# Substitutions in a nanobody against a Pseudomonas DUF3077 protein

A lone tyrosine is the only aromatic residue in a helical binding site on the target, a DUF3077 domain-containing protein from Pseudomonas. The rest of the site is mostly small, hydrophobic or acidic residues.

Target sequence: MCNDPCNPSVKLFSVRPDVNTEALLANAYETIAGAGAMTNEFAETLPSQQRYLALAIQQMIELGLMLVEAAQDRVDQAA

Starting nanobody: DVQLVESGGGLVQPGGSLRLSCAASGFTFSDYRMGWFRQAPGKEREFIGAITRRGRFAFYAVSVKGRFTISRDNSKNTLYLQMNSLRPEDTAVYYCAATTSILVWIREDYDYWGQGTLVTVSS

Numbering runs sequentially along each chain, with no antibody scheme, making that tyrosine Y29. All substitutions are in the nanobody, whose binding loops are CDR1, CDR2 and CDR3. Every structure and every change in binding here comes from computation, not measurement.

## 1. R56N

What happens when R56, in CDR2, becomes asparagine?

Prediction: R56N ranks worse than the starting design. The arginine forms salt bridges with target E22 and D76, whereas the mutant cannot be placed reliably on the target. Short, neutral asparagine probably lacks the reach and charge to link these acids.

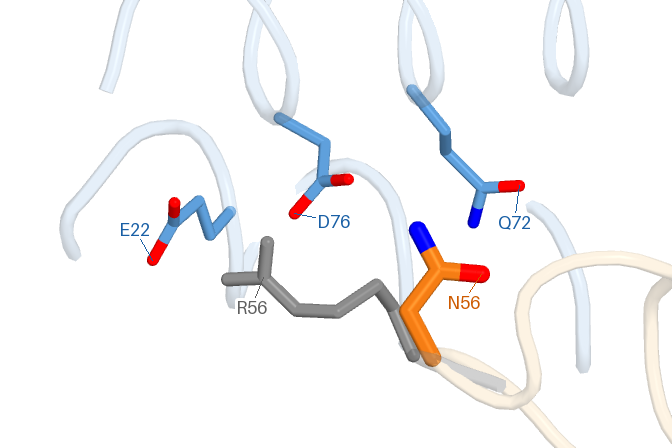
R56N, with the old side chain in gray, the new one in orange, and target E22, Q72 and D76 in blue. The close-ups each come from a single predicted structure, whose polar contacts are dashed; a bond that most other predictions lack is treated as absent in the text.

## 2. W105L

How does leucine compare with tryptophan at CDR3 position 105?

Prediction: W105L is predicted to weaken binding. The tryptophan lies across target A33, G36, A37, N40 and L65, and the mutant's contacts are uncertain. Alanine and glycine leave a shallow surface on a helix, which a broad ring probably covers better than leucine.

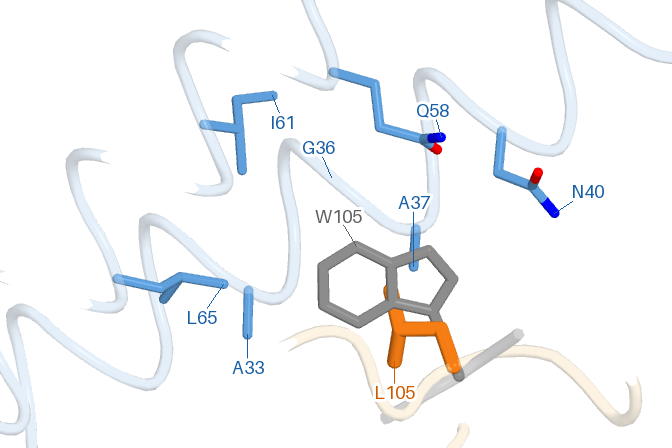
W105L, overlaid on the earlier design's pose, near target A33, G36, A37, N40 and L65.

## 3. L103Y

What does a tyrosine do in place of L103 in CDR3?

Prediction: L103Y scores below the starting design. Leucine rests against target Q58 and E62, and no dependable binding arrangement emerges with tyrosine. The longer, rigid side chain may be hard to accommodate here.

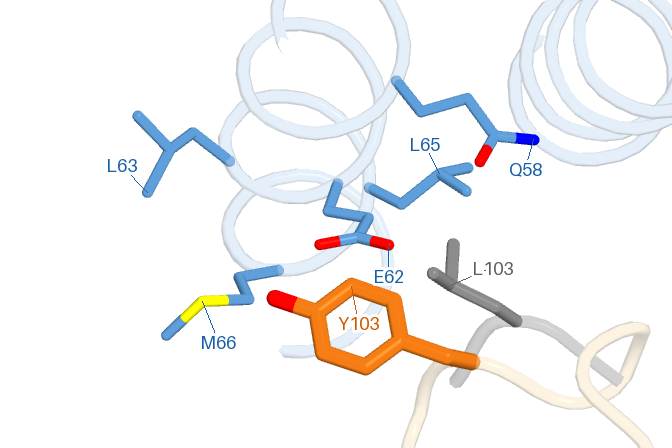
L103Y beside target Q58, E62, L65 and M66.

## 4. W105S

And if W105 becomes a small polar residue?

Prediction: With W105S, predicted binding is weaker. The mutant's placement is unresolved, but serine is too small to cover the target from A33 to N40 and across to L65. Together with the leucine result, this suggests a need for a large nonpolar surface.

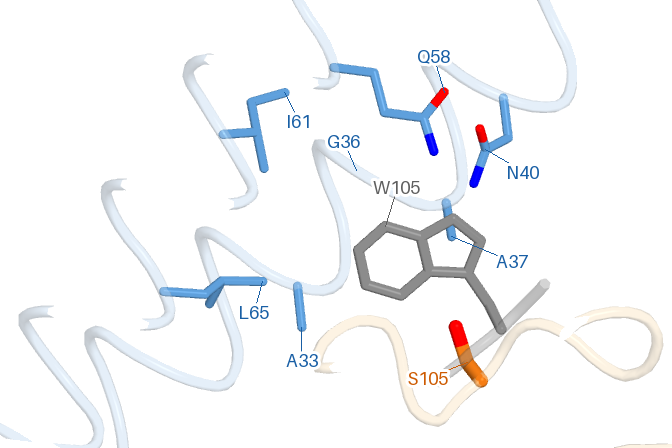
W105S facing target A33, G36, A37, N40 and L65.

## 5. V104P

How does CDR3 respond to proline at position 104?

Prediction: V104P ranks worse. Valine only grazes target Y29, so there is little contact to lose, yet the mutant has no reliable bound model. Proline restricts the backbone and removes its amide hydrogen, which may distort the loop next to the nanobody's W105.

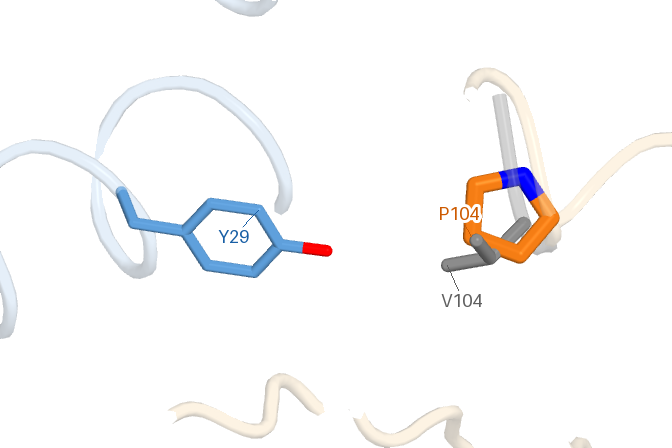
V104P near target Y29.

## 6. R33Y

What follows from exchanging R33, in CDR1, for tyrosine?

Prediction: R33Y is predicted to bind more weakly, so the starting design remains the best design so far. Arginine forms a salt bridge with target E69, while the tyrosine's position is uncertain. Tyrosine can donate a hydrogen bond but has no positive charge, the likely reason for the decline.

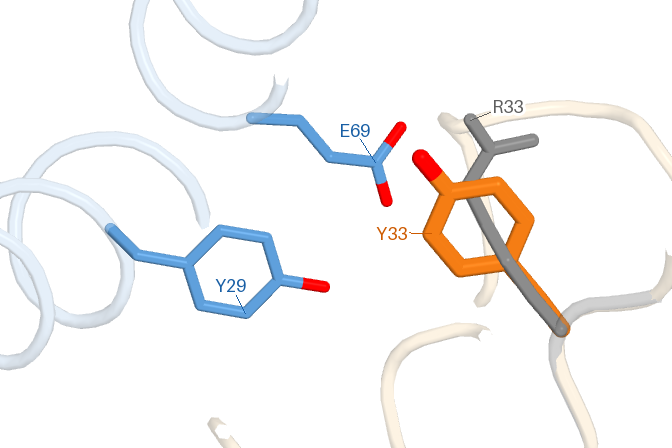
R33Y, superimposed on the earlier design's pose, with target Y29 and E69.

## 7. E108A

What is the effect of trimming E108, in CDR3, to alanine?

Prediction: E108A scores above the starting design and is carried forward. Neither residue makes a lasting contact with the target, so contacts do not explain the gain. Removing a negative charge might ease long-range repulsion from this acidic site.

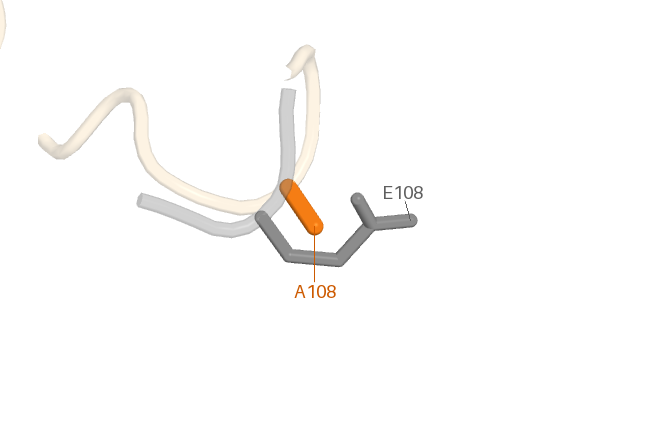
E108A, with no target residue close enough to be drawn.

## 8. F57I

With E108A in place, how does isoleucine fare at CDR2 position 57?

Prediction: F57I ranks far worse than the best design so far. Phenylalanine nestles among target L25, A26, Y29 and Q72, and the mutant yields no trustworthy complex. Isoleucine is also hydrophobic, so the ring's flat shape and reach probably matter.

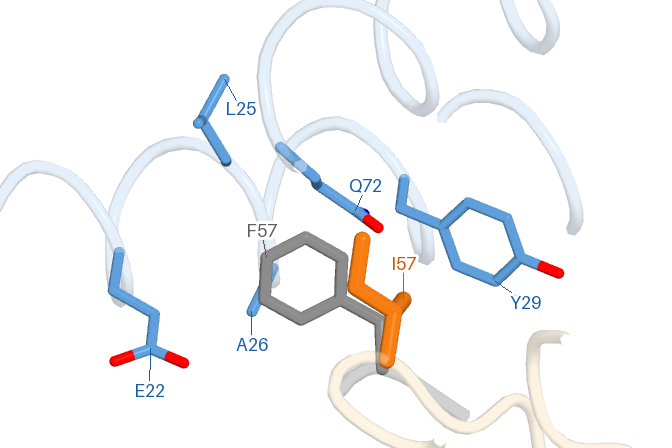
F57I, overlaid on the earlier design's pose, among target L25, A26, Y29 and Q72.

## 9. R33G

What if position 33 holds glycine?

Prediction: R33G is predicted to weaken binding greatly. Glycine cannot form the salt bridge to target E69, and how the mutant sits is unclear. As with tyrosine, the missing charge is a likely cause, perhaps compounded by a more flexible backbone.

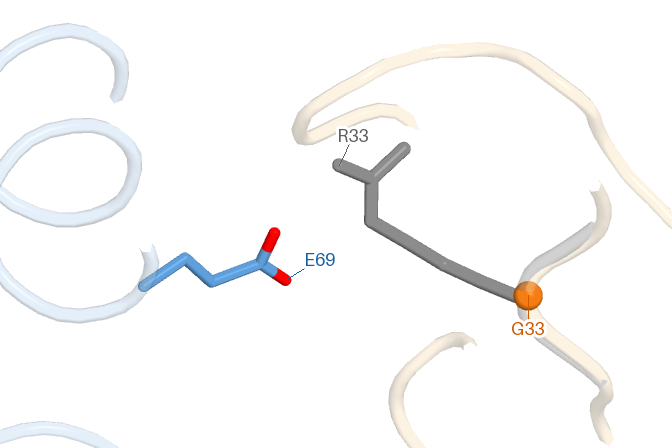
R33G, set onto the earlier design's pose, opposite target E69.

## 10. F59W

How does tryptophan compare with phenylalanine at CDR2 position 59?

Prediction: F59W scores far below the best design so far. Phenylalanine lies against target A33, G34 and A37, whose small size lets a ring approach the helix closely. The mutant has no well-defined placement, possibly because the larger ring does not fit that space.

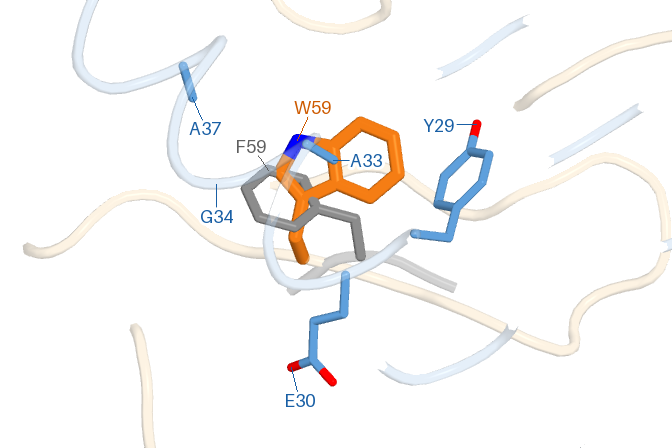
F59W beside target A33, G34 and A37.

## 11. A58S

What does adding a hydroxyl to A58, in CDR2, do?

Prediction: Predicted binding is much weaker with A58S. Alanine only brushes target Y29 and E30, and the serine's contacts cannot be assigned with confidence. Such marginal contacts do not explain so large a change.

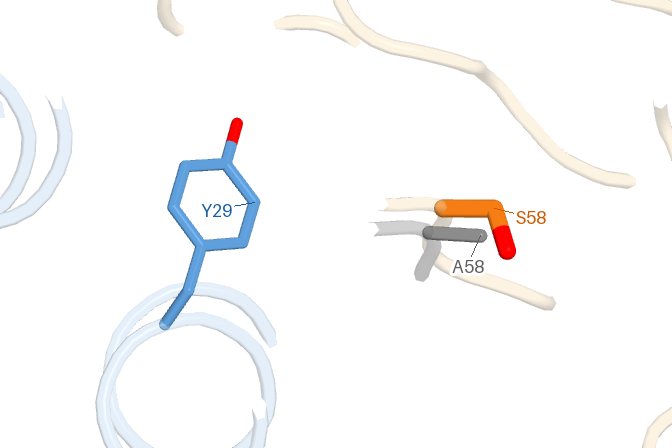
A58S near target Y29.

## 12. F57L

How does leucine, which branches farther from the backbone than isoleucine, fare at position 57?

Prediction: F57L ranks far worse. The ring's contacts with target L25, A26, Y29 and Q72 give way to an uncertain binding arrangement. Moving the branch apparently does not make up for the missing aromatic surface.

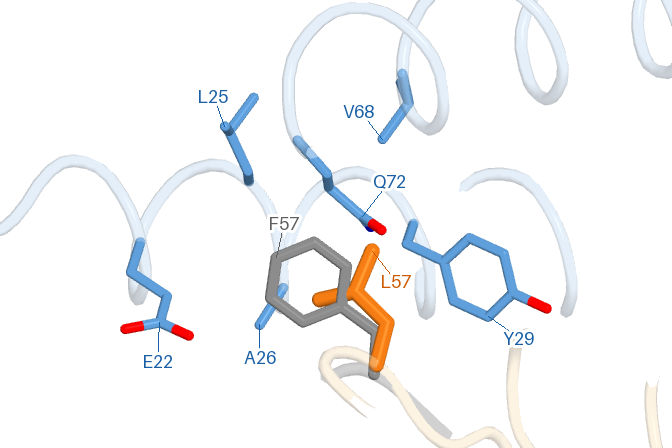
F57L, overlaid on the earlier design's pose, with target L25, A26, Y29 and Q72.

## 13. A58T

What happens with threonine at position 58?

Prediction: A58T is predicted to strengthen binding, and it joins E108A in the best design so far. Like alanine, threonine only skims target Y29 and E30, but the nanobody's T52 and F57 both gain contact with target E69. Since serine ranks far worse, a hydroxyl alone is unlikely to be responsible. Threonine's branched shape may settle CDR2 so that its neighbors fit more closely.

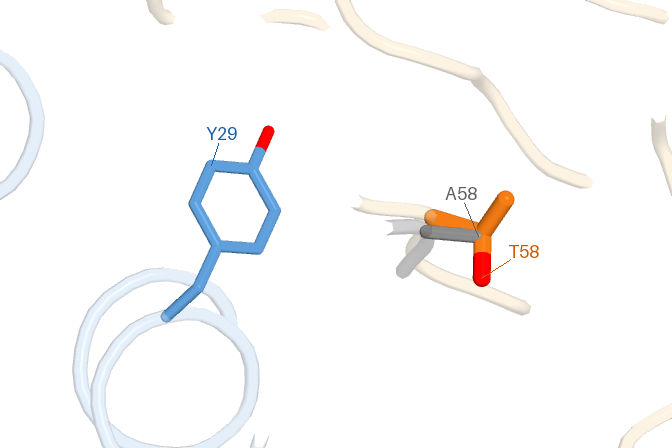
A58T near target Y29.

## 14. F57L with T58 present

How does F57L fare now that its neighbor is threonine?

Prediction: F57L again scores far below the best design so far. This time the contacts can be compared: leucine keeps target A26, Y29 and Q72 but loses L25, V68 and E69. It seems unable to fill the space between these helical stretches as the ring does.

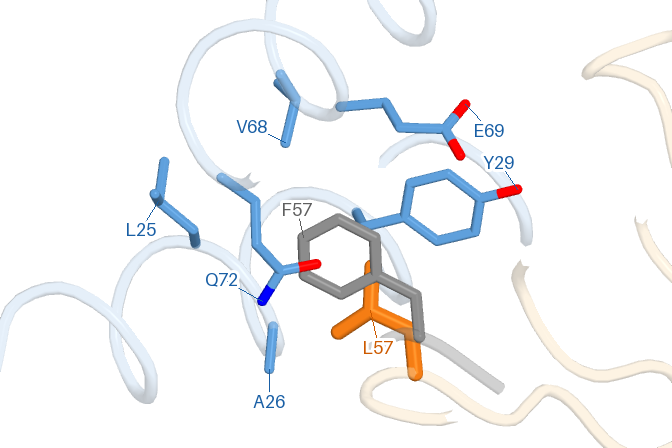
F57L among target L25, A26, Y29, V68, E69 and Q72.

## 15. F57T

What does a polar side chain do at position 57?

Prediction: F57T is predicted to bind much more weakly. Threonine touches target Y29 and forms a hydrogen bond with Q72, but gives up L25, A26, V68 and E69. Elsewhere, nanobody R56 gains packing against target D76, while nanobody T52 loses target E69. The new interactions apparently cannot repay the lost packing.

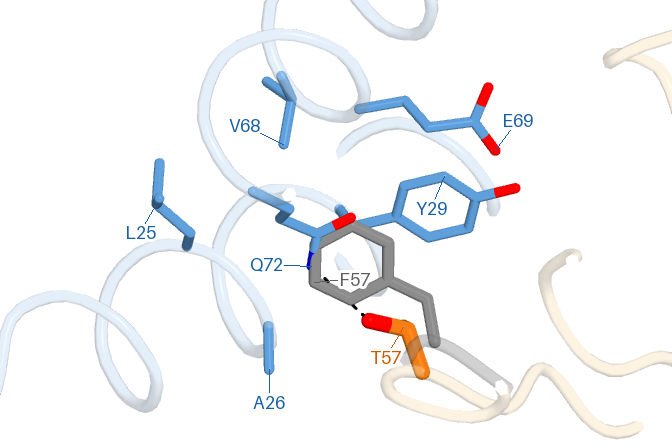
F57T among target L25, A26, Y29, V68, E69 and Q72.

## 16. V104T

What if V104 becomes threonine, similar in shape but polar?

Prediction: V104T ranks about level with the best design so far, and valine stays. The faint touch on target Y29 gives way to no persistent contact. Taken with the proline result, this suggests that backbone shape matters more here than hydrophobic contact.

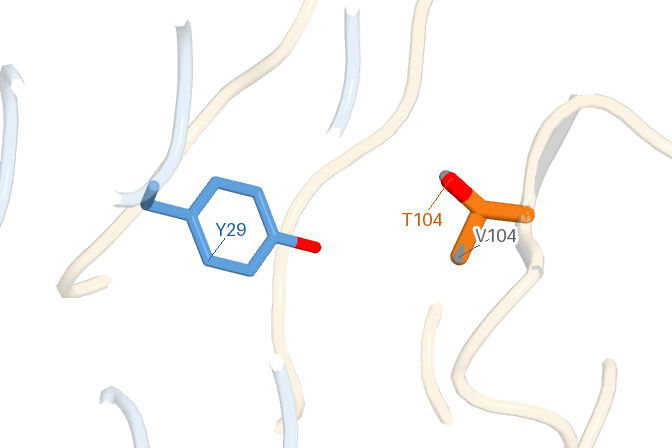
V104T near target Y29.

## 17. R56E

What is the effect of reversing the charge at position 56?

Prediction: With R56E, predicted binding is far weaker. Arginine pairs with target E22 and D76 and leans against Q72, while the mutant has no convincing placement. Glutamate would probably be repelled by those acids, and the asparagine result also points to a need for positive charge.

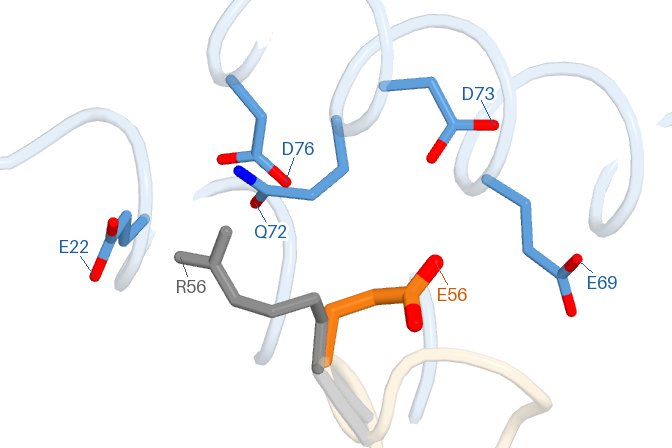
R56E, superimposed on the earlier design's pose, with target E22, Q72 and D76.

## 18. L103V

How does the shorter valine compare with leucine at position 103?

Prediction: L103V ranks worse. Valine keeps the contact with target E62 but no longer reaches Q58. Since the larger tyrosine also ranks worse, leucine may offer a suitable length without excess bulk.

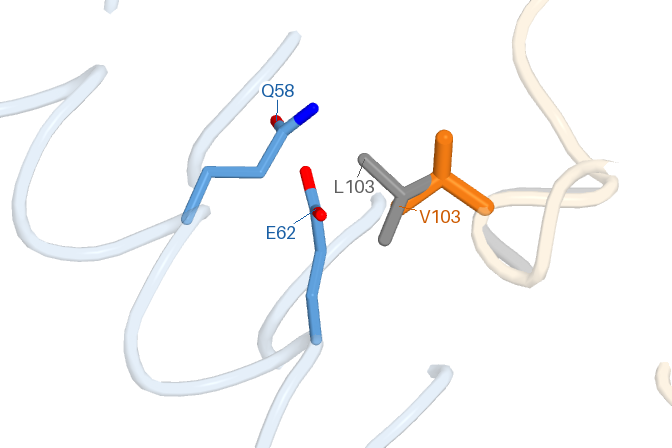
L103V beside target Q58 and E62.

## 19. I102A

What happens when I102, in CDR3, becomes alanine?

Prediction: I102A is predicted to bind more tightly and is kept. Isoleucine presses against target E62, L65, M66 and E69, which alanine scarcely reaches, and nanobody L103 also loses target Q58. These thinner contacts do not explain the gain, though a smaller side chain might relieve crowding or leave the glutamates better hydrated. The result also cautions against blaming the L103V outcome on target Q58 alone.

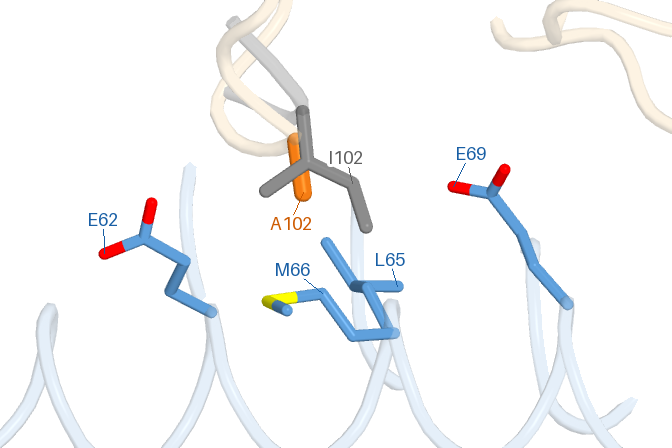
I102A facing target E62, L65, M66 and E69.

## The resulting design and what the target favors

The best design overall carries A58T, I102A and E108A. It ranks far better than the starting design, and its interface is predicted with confidence.

Final sequence: DVQLVESGGGLVQPGGSLRLSCAASGFTFSDYRMGWFRQAPGKEREFIGAITRRGRFTFYAVSVKGRFTISRDNSKNTLYLQMNSLRPEDTAVYYCAATTSALVWIRADYDYWGQGTLVTVSS

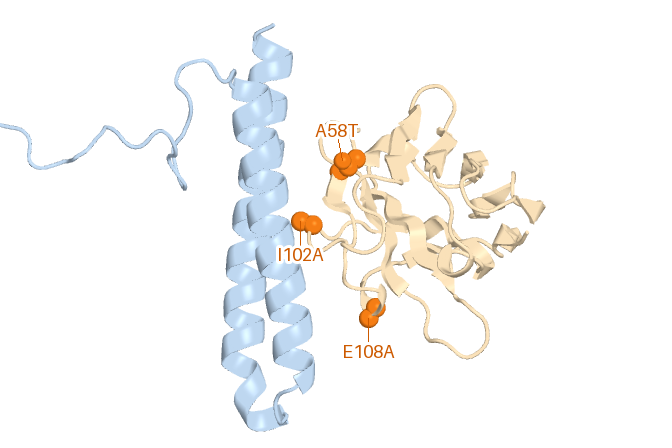
The whole final complex, with the target in pale blue, the nanobody in pale orange, and the side chains changed by A58T, I102A and E108A as orange spheres.

The predictions favor a core of aromatic side chains, each matched to its patch. Nanobody F57 sits among target L25, A26, Y29, V68, E69 and Q72, while nanobody F59 and W105 cover the small residues from target A33 to A37. Around this core, they favor positive charges facing the target's acids: nanobody R33 with target E69, and nanobody R56 with target E22 and D76. The nanobody's R53, R54 and framework K65 add modelled salt bridges, and its T52 adds packing, although no mutant tests them.

At the nanobody's supporting positions, the predictions prefer threonine at 58, alanine at 102 and 108, and leucine at 103, and accept valine or threonine at 104. They argue against serine at 58, tryptophan at 59, tyrosine or valine at 103, and proline at 104. Most consistently, they disfavor trading the rings at 57 and 105 for smaller nonaromatic side chains, or giving up the positive charge at 33 or 56.